Engineer: The target is a carrier domain-containing protein from Streptomyces: MDTPQAAHDRDIAWRIGRQVRSLLAVPDALTDDELAWADLFDHGLTSKEALVLVAWLKDEFGVNVQPRVVWGDPYVAALTELVASGGNGR

The starting binder is a nanobody, numbered sequentially along its chain: QVQLVESGGGLVQAGDSLRVSCAGSGFAFGPTPIGWFRQAPGKEREFVASIVSEVLTIYADSVRGRFTISRDNAESMMYLQMNSLKPEDTAVYYCAAIVRTPVSRGAGGRTLYWGQGTQVTVSS

Co-folded model of the target and the binder:
């Protein structure tokens, strides 16, 4: 059973994964767990999608990150950790 | 530099328990997403379990309830406790980490690193 914090972080991961699927060409057979660890450049991440993700992360989670941080963190798992830690990329 | 070294694999019988370990070095362990994958002969590598944040653990459906992932940030160790093992769990188990490194030609990105793997064999 998830603690309240674990449930919160799981929701973050799920929401980021869903947004990534809407922006990129992710195979349907790839599970959410597998996607979290996939290199998003292999699935079509470009500078355009990185800018969309930055704007979306700010709107969705209040996280203010630079586009180069998204470009440098091309994993749903890494973006989830970033959001869960407050978004500073520290 | 960045290294991930698995240990603890072996030959066990169905129903047995086994704990595999991963030692990480050359990076800040605590803030790094870490996990276990496995690869059976002739199959693609598959996700087993991960720790994505301080509190979020994720398990593949095939191992949920039987396997427990944990980590000790002070010792830079990750563990996978495997209970009620089945022959289908036979695989090389790999430690994985998404590490922020300063060496990237891009500005300060994260890179996925893999260990060399440890063999787990479950006989029927």
């Amino acid at each position: 059973m998830d603690t309240p914090q674990a449930a919160h972080d799981r929701d973050i991961a799920w929401r980021i994964g869903r947004q990534v699927r809407s922006l990129l060409a992710v195979p349907d057979a790839l599970t959410d767990d597998e996607l979290a660890w996939a290199d998003l450049f292999d699935h079509g991440l470009t500078s355009k999608e990185a800018l969309v993700l930055v704007a979306w992360l700010k709107d969705e989670f209040g996280v203010n990150v630079q586009p180069r941080v998204v470009w440098g963190d091309p994993y749903v798992a890494a973006l989830t950790e970033l959001v869960a830690s407050g978004g500073n990329g520290r | 530099q960045v290294q991930l070294v698995e240990s603890g694999g072996g030959l066990v019988q169905a129903g047995d328990s086994l704990r595999v370990s991963c030692a990480g070095s050359g990076f800040a362990f605590g803030p790094t997403p870490i996990g276990w994958f496995r690869q059976a002969p002739g199959k693609e590598r598959e996700f087993v379990a991960s720790i994505v944040s301080e509190v979020l653990t994720i398990y593949a459906d095939s191992v949920r309830g039987r396997f427990t992932i944990s980590r000790d940030n002070a010792e830079s160790m990750m563990y996978l406790q495997m209970n009620s093992l089945k022959p289908e769990d036979t695989a090389v188990y790999y430690c994985a980490a998404i590490v922020r490194t300063p060496v990237s030609r891009g500005a300060g990105g994260r890179t996925l690193y893999w260990g060399q793997g440890t063999q787990v064999t479950v006989s029927s």

How does it sit?

Analyst: Every structure and outcome here is computed, with no experiment to confirm it. Target W37 is surrounded by the binder's P33, F37, F47, S50, A96, I98 and L112. CDR2 lies against target Q5, A6, D9, R10, D33, A77 and T80. In CDR3, R100 and R110 form salt bridges with target D73, while I98 and L112 rest on target Y75.

Engineer: How does I34T+V55I+T57S fare?

Analyst: It ranks far lower than the start, with no reliable pose. Binder I34 grazed target W37, V55 lay against target Q5 and A6, and T57 hydrogen-bonded through its backbone to target R10. Any of the three mutations could be responsible.

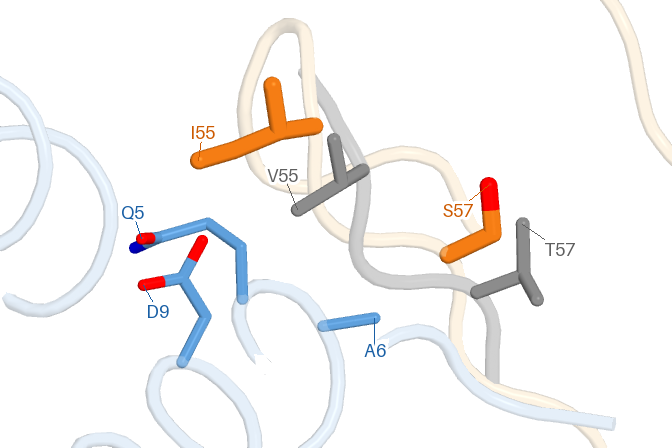
V55I and T57S near target Q5, A6 and D9, with old side chains gray, new ones orange and target residues blue. The close-ups each come from a single predicted structure, whose polar contacts are dashed; the text follows the consensus of the predictions, so the two can differ.

Engineer: What about P31E+I58N?

Analyst: This ranks higher and becomes the best design so far. Binder P31 hardly reached target E81, whereas E31 forms a salt bridge with target R90. Binder position 58 trades packing on target D33 for a hydrogen bond to target R10. Both new side chains plausibly suit these charged surroundings, though their contributions can't be separated.

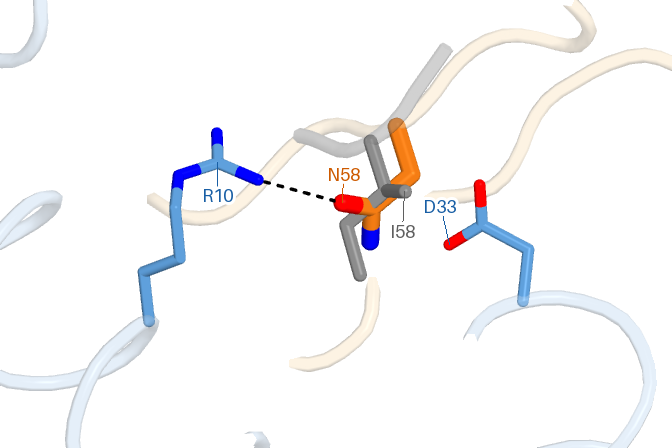
I58N with target R10 and D33.

Engineer: And adding V52L+G109S?

Analyst: The design drops far lower and has no dependable pose. Binder V52 sat against target A77 and T80, while G109 skimmed target G72 and D73. Leucine may fit poorly, or the loop may miss glycine's flexibility.

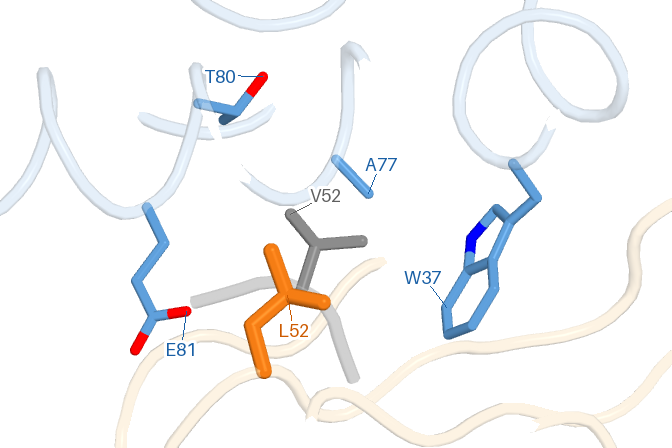
V52L among target W37, A77, T80 and E81.

Engineer: What does P33V+Y59P do?

Analyst: It ranks far lower, with its placement uncertain. Binder P33 touched target W37, A77 and E81, and Y59 only brushed target D33. Removing one proline and introducing another could disturb the backbone at either site.

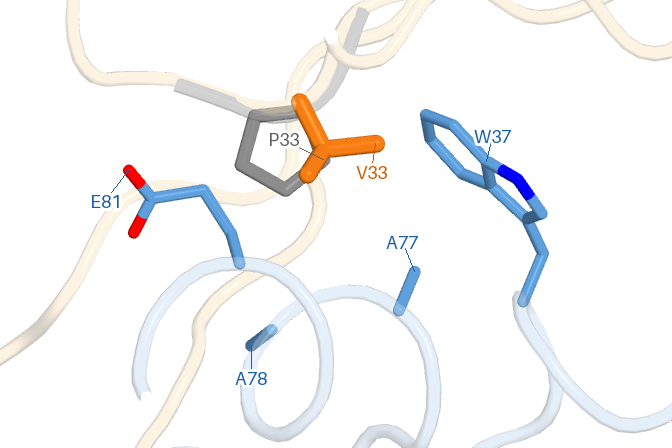
P33V laid onto the earlier pose, near target W37, A77, A78 and E81.

Engineer: How about N58V+G106D+R110H?

Analyst: That step ranks lower. Binder V58 loses the hydrogen bond to target R10, and position 106 scarcely meets target R68 before or after. Binder H110 keeps the backbone bond to target G72 and contacts target D73 and A78. The lost bond is a possible cause, but it isn't isolated.

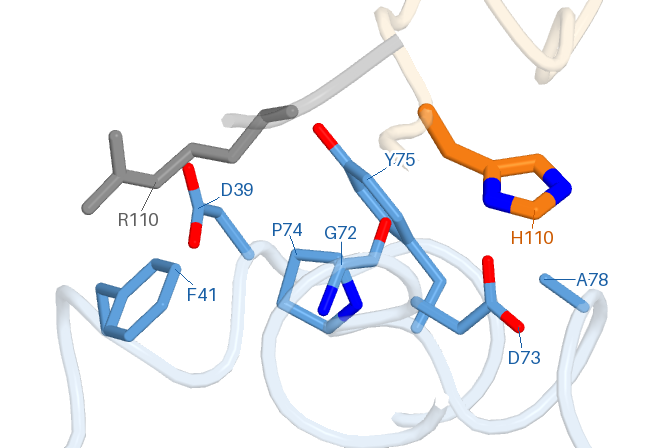
R110H near target G72, D73, Y75 and A78.

Engineer: And S53T alone?

Analyst: It ranks higher and is carried forward. Threonine keeps serine's hydrogen bond to target D9 and adds packing against target D9 and A84. Its extra methyl group probably fills space beside the bond, outweighing binder P33's lost contact with target E81.

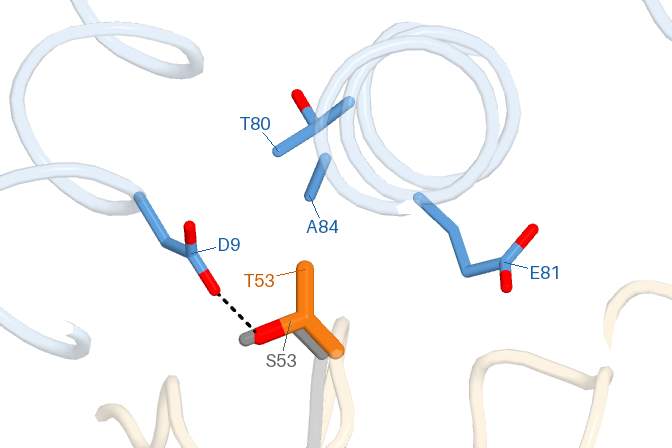
S53T with target D9, T80, E81 and A84.

Engineer: What happens with R105I?

Analyst: The ranking is about level, so R105 stays. That binder arginine made a salt bridge with target D39 and lay against target F41 and G72, while isoleucine finds no consistent partner. Those contacts apparently contribute little.

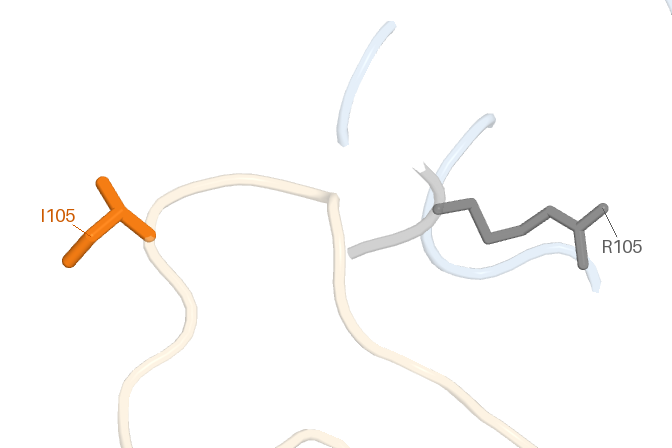
R105I with the old binder laid onto the new pose and no target residue close enough to draw.

Engineer: How does S50E+I98W+V99R come out?

Analyst: Far lower, without a trustworthy pose. Binder S50 and I98 both lined target W37, I98 also met target Y75, and V99 had no regular contact. Charge and bulk beside the target's tryptophan could be disruptive, though no single mutation can be blamed.

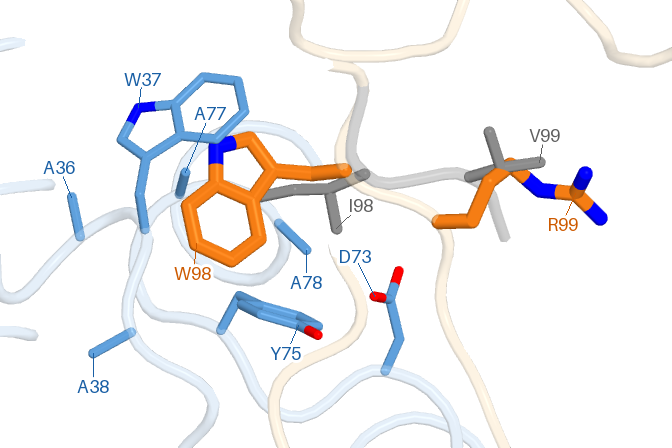
I98W and V99R laid onto the earlier pose, near target W37, D73 and Y75.

Engineer: And E31Y+I34V+T53V?

Analyst: This also ranks far lower, with no settled pose. Binder E31 rested on target R90, I34 grazed target W37, and T53 bonded to target D9. Valine has threonine's shape without its hydroxyl, so losing that bond is one plausible explanation.

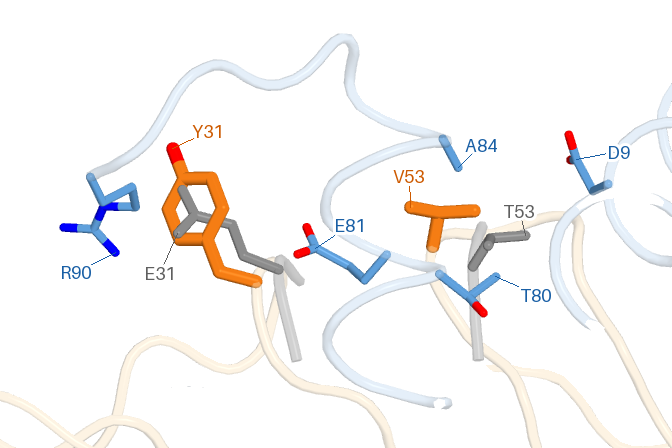
T53V and E31Y near target D9, A84 and R90.

Engineer: What about P33G+I34V+R100M?

Analyst: It comes out lower. Binder G33 gives up packing on target W37 and A77 for a backbone bond to target E81, while V34 remains marginal. Binder M100 rests on target R90, replacing the salt bridge to target D73. Nearby, binder V52 leaves target A77 and T80 and joins T53 against target E81, and binder R110 approaches the like-charged target R90. The lost packing may be the main cost.

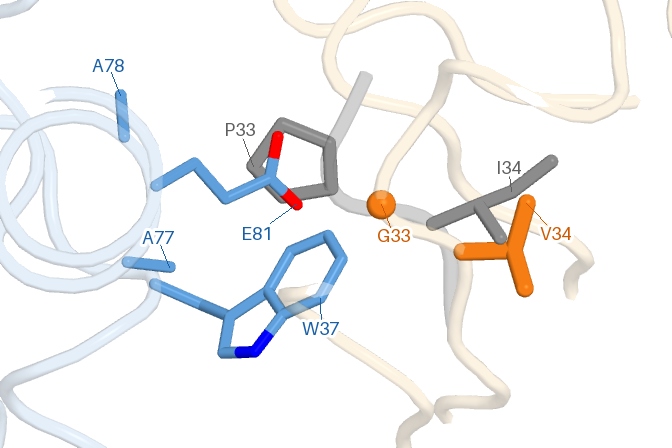
P33G and I34V near target W37, A77, A78 and E81.

Engineer: What does N58D do by itself?

Analyst: It ranks far lower, and the pose becomes unreliable. Binder N58 bonded to target R10 while touching target D33. Aspartate might seem a good partner for the arginine, but repulsion from target D33 probably dominates.

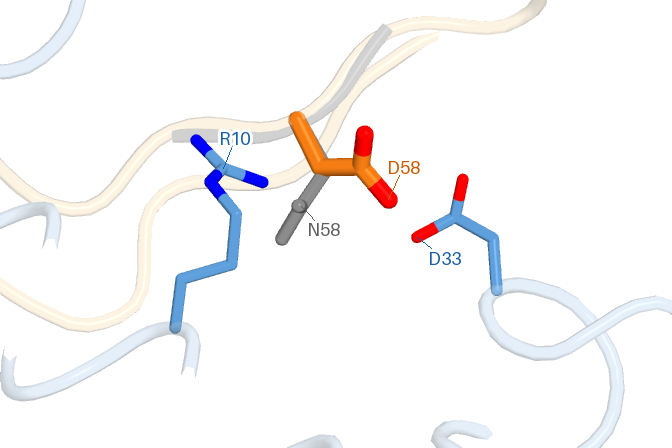
N58D laid onto the earlier pose, with target R10 and D33.

Engineer: How does V52I+R100L+A107L fare?

Analyst: Higher, making it the best design so far. Binder I52 keeps valine's contacts with target A77 and T80. Binder L100 exchanges the salt bridge to target D73 for packing on target R90, and L107 reaches target R68, where alanine had no steady partner. Together, the added nonpolar surfaces seem to outweigh both the lost bridge and binder R110's new proximity to positive target R90.

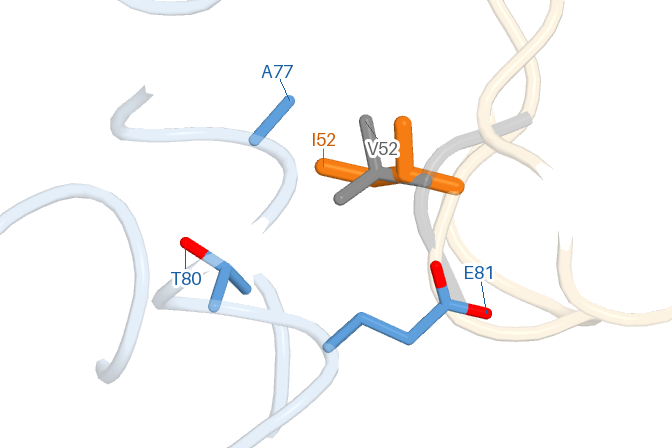
V52I with target A77, T80 and E81.

Engineer: And T53S+L56T?

Analyst: The ranking falls far lower. Binder S53 still bonds to target D9 but loses its packing on target D9, T80 and A84. Binder T56 retains leucine's contacts with target D9 and R10 and adds a hydrogen bond to that aspartate. The extra bond apparently can't compensate for two smaller side chains.

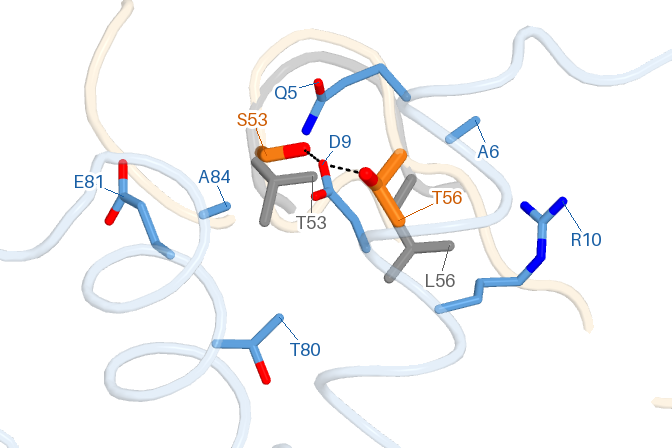
L56T and T53S near target D9, R10, T80 and A84.

Engineer: What about P33V+I52V?

Analyst: It ranks far lower. Both valines keep their predecessors' partners, and only binder T53's contact with target T80 disappears, so the contacts hardly explain the drop. Valine at 52 served in earlier designs, which casts suspicion on losing the rigid proline.

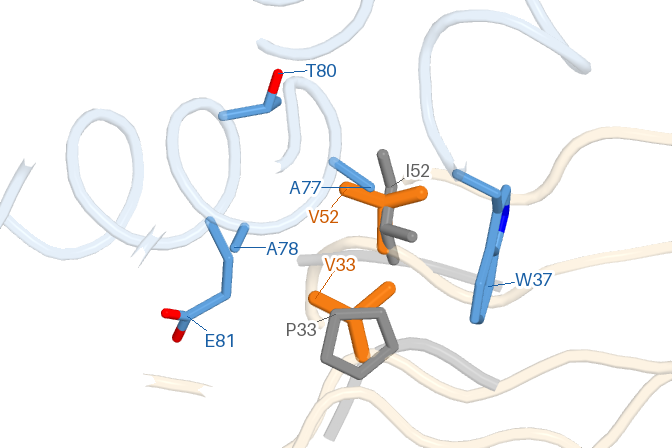
P33V and I52V near target W37, A77 and T80.

Engineer: How does T53S+R110K do?

Analyst: This step ranks lower. Binder S53 keeps its bond to target D9 and gains a backbone bond to target E81, but again sheds threonine's packing. Binder K110 holds on to target G72 and D73 and avoids target R90, yet loses target A78. Thinner packing at either position could account for it.

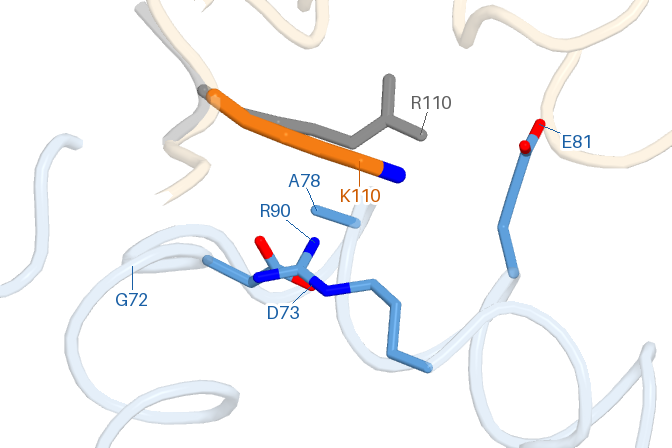
R110K near target G72, D73, A78 and R90.

Engineer: And S104G+G109K?

Analyst: It ranks higher and is kept. Binder position 104 has no steady target contact either way, and position 109 only skims target G72 as glycine or lysine. The contacts don't explain the gain.

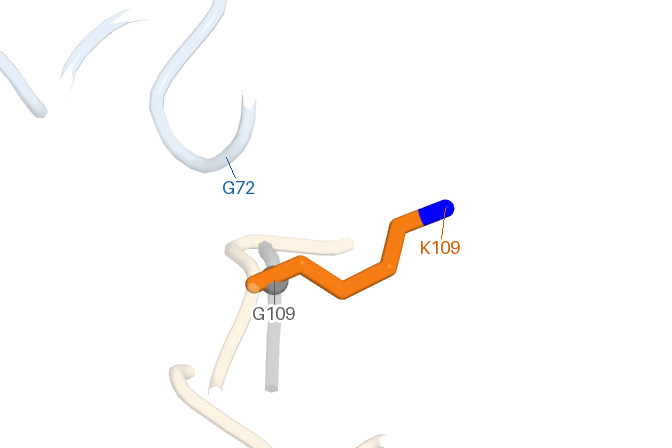
G109K beside target G72.

Engineer: Which design is best overall?

Analyst: That one, carrying P31E+V52I+S53T+I58N+R100L+S104G+A107L+G109K. It ranks far higher than the start and has a confidently predicted interface: QVQLVESGGGLVQAGDSLRVSCAGSGFAFGETPIGWFRQAPGKEREFVASIITEVLTNYADSVRGRFTISRDNAESMMYLQMNSLKPEDTAVYYCAAIVLTPVGRGLGKRTLYWGQGTQVTVSS

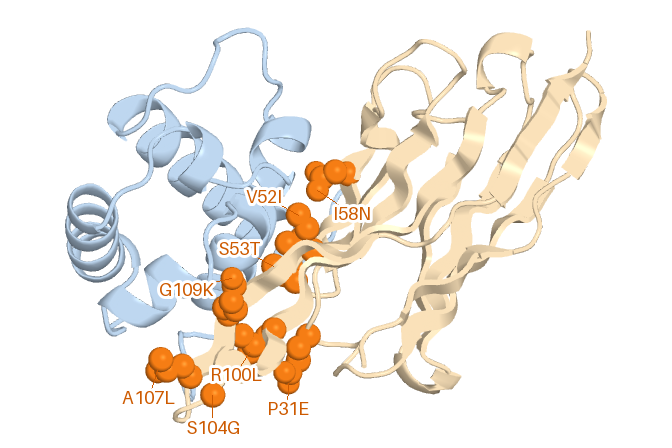
The final complex, with the target pale blue, the binder pale orange and side chains that differ from the start as orange spheres.

Engineer: So what does this target want from a binder?

Analyst: The predictions favor a largely nonpolar cradle for target W37, built from binder P33, F37, F47, S50, A96, I98 and L112, with the last two also covering target Y75. In CDR2, they favor isoleucine or valine at 52 against target A77 and T80, threonine at 53 to bond with target D9 and pack on A84, and neutral, polar asparagine at 58 for target R10. Binder V55, L56 and T57 complete that face. In CDR3, the favored design keeps R110 along target G72 and D73 and sets leucines at 100 and 107 against target R90 and R68.

The clearest thing to avoid is negative charge at binder position 58. Replacing binder P33 or T53, shortening L56 and crowding target W37 also look unfavorable, though mostly on evidence from combined mutations. The salt bridges from binder R100 and R105 appear dispensable.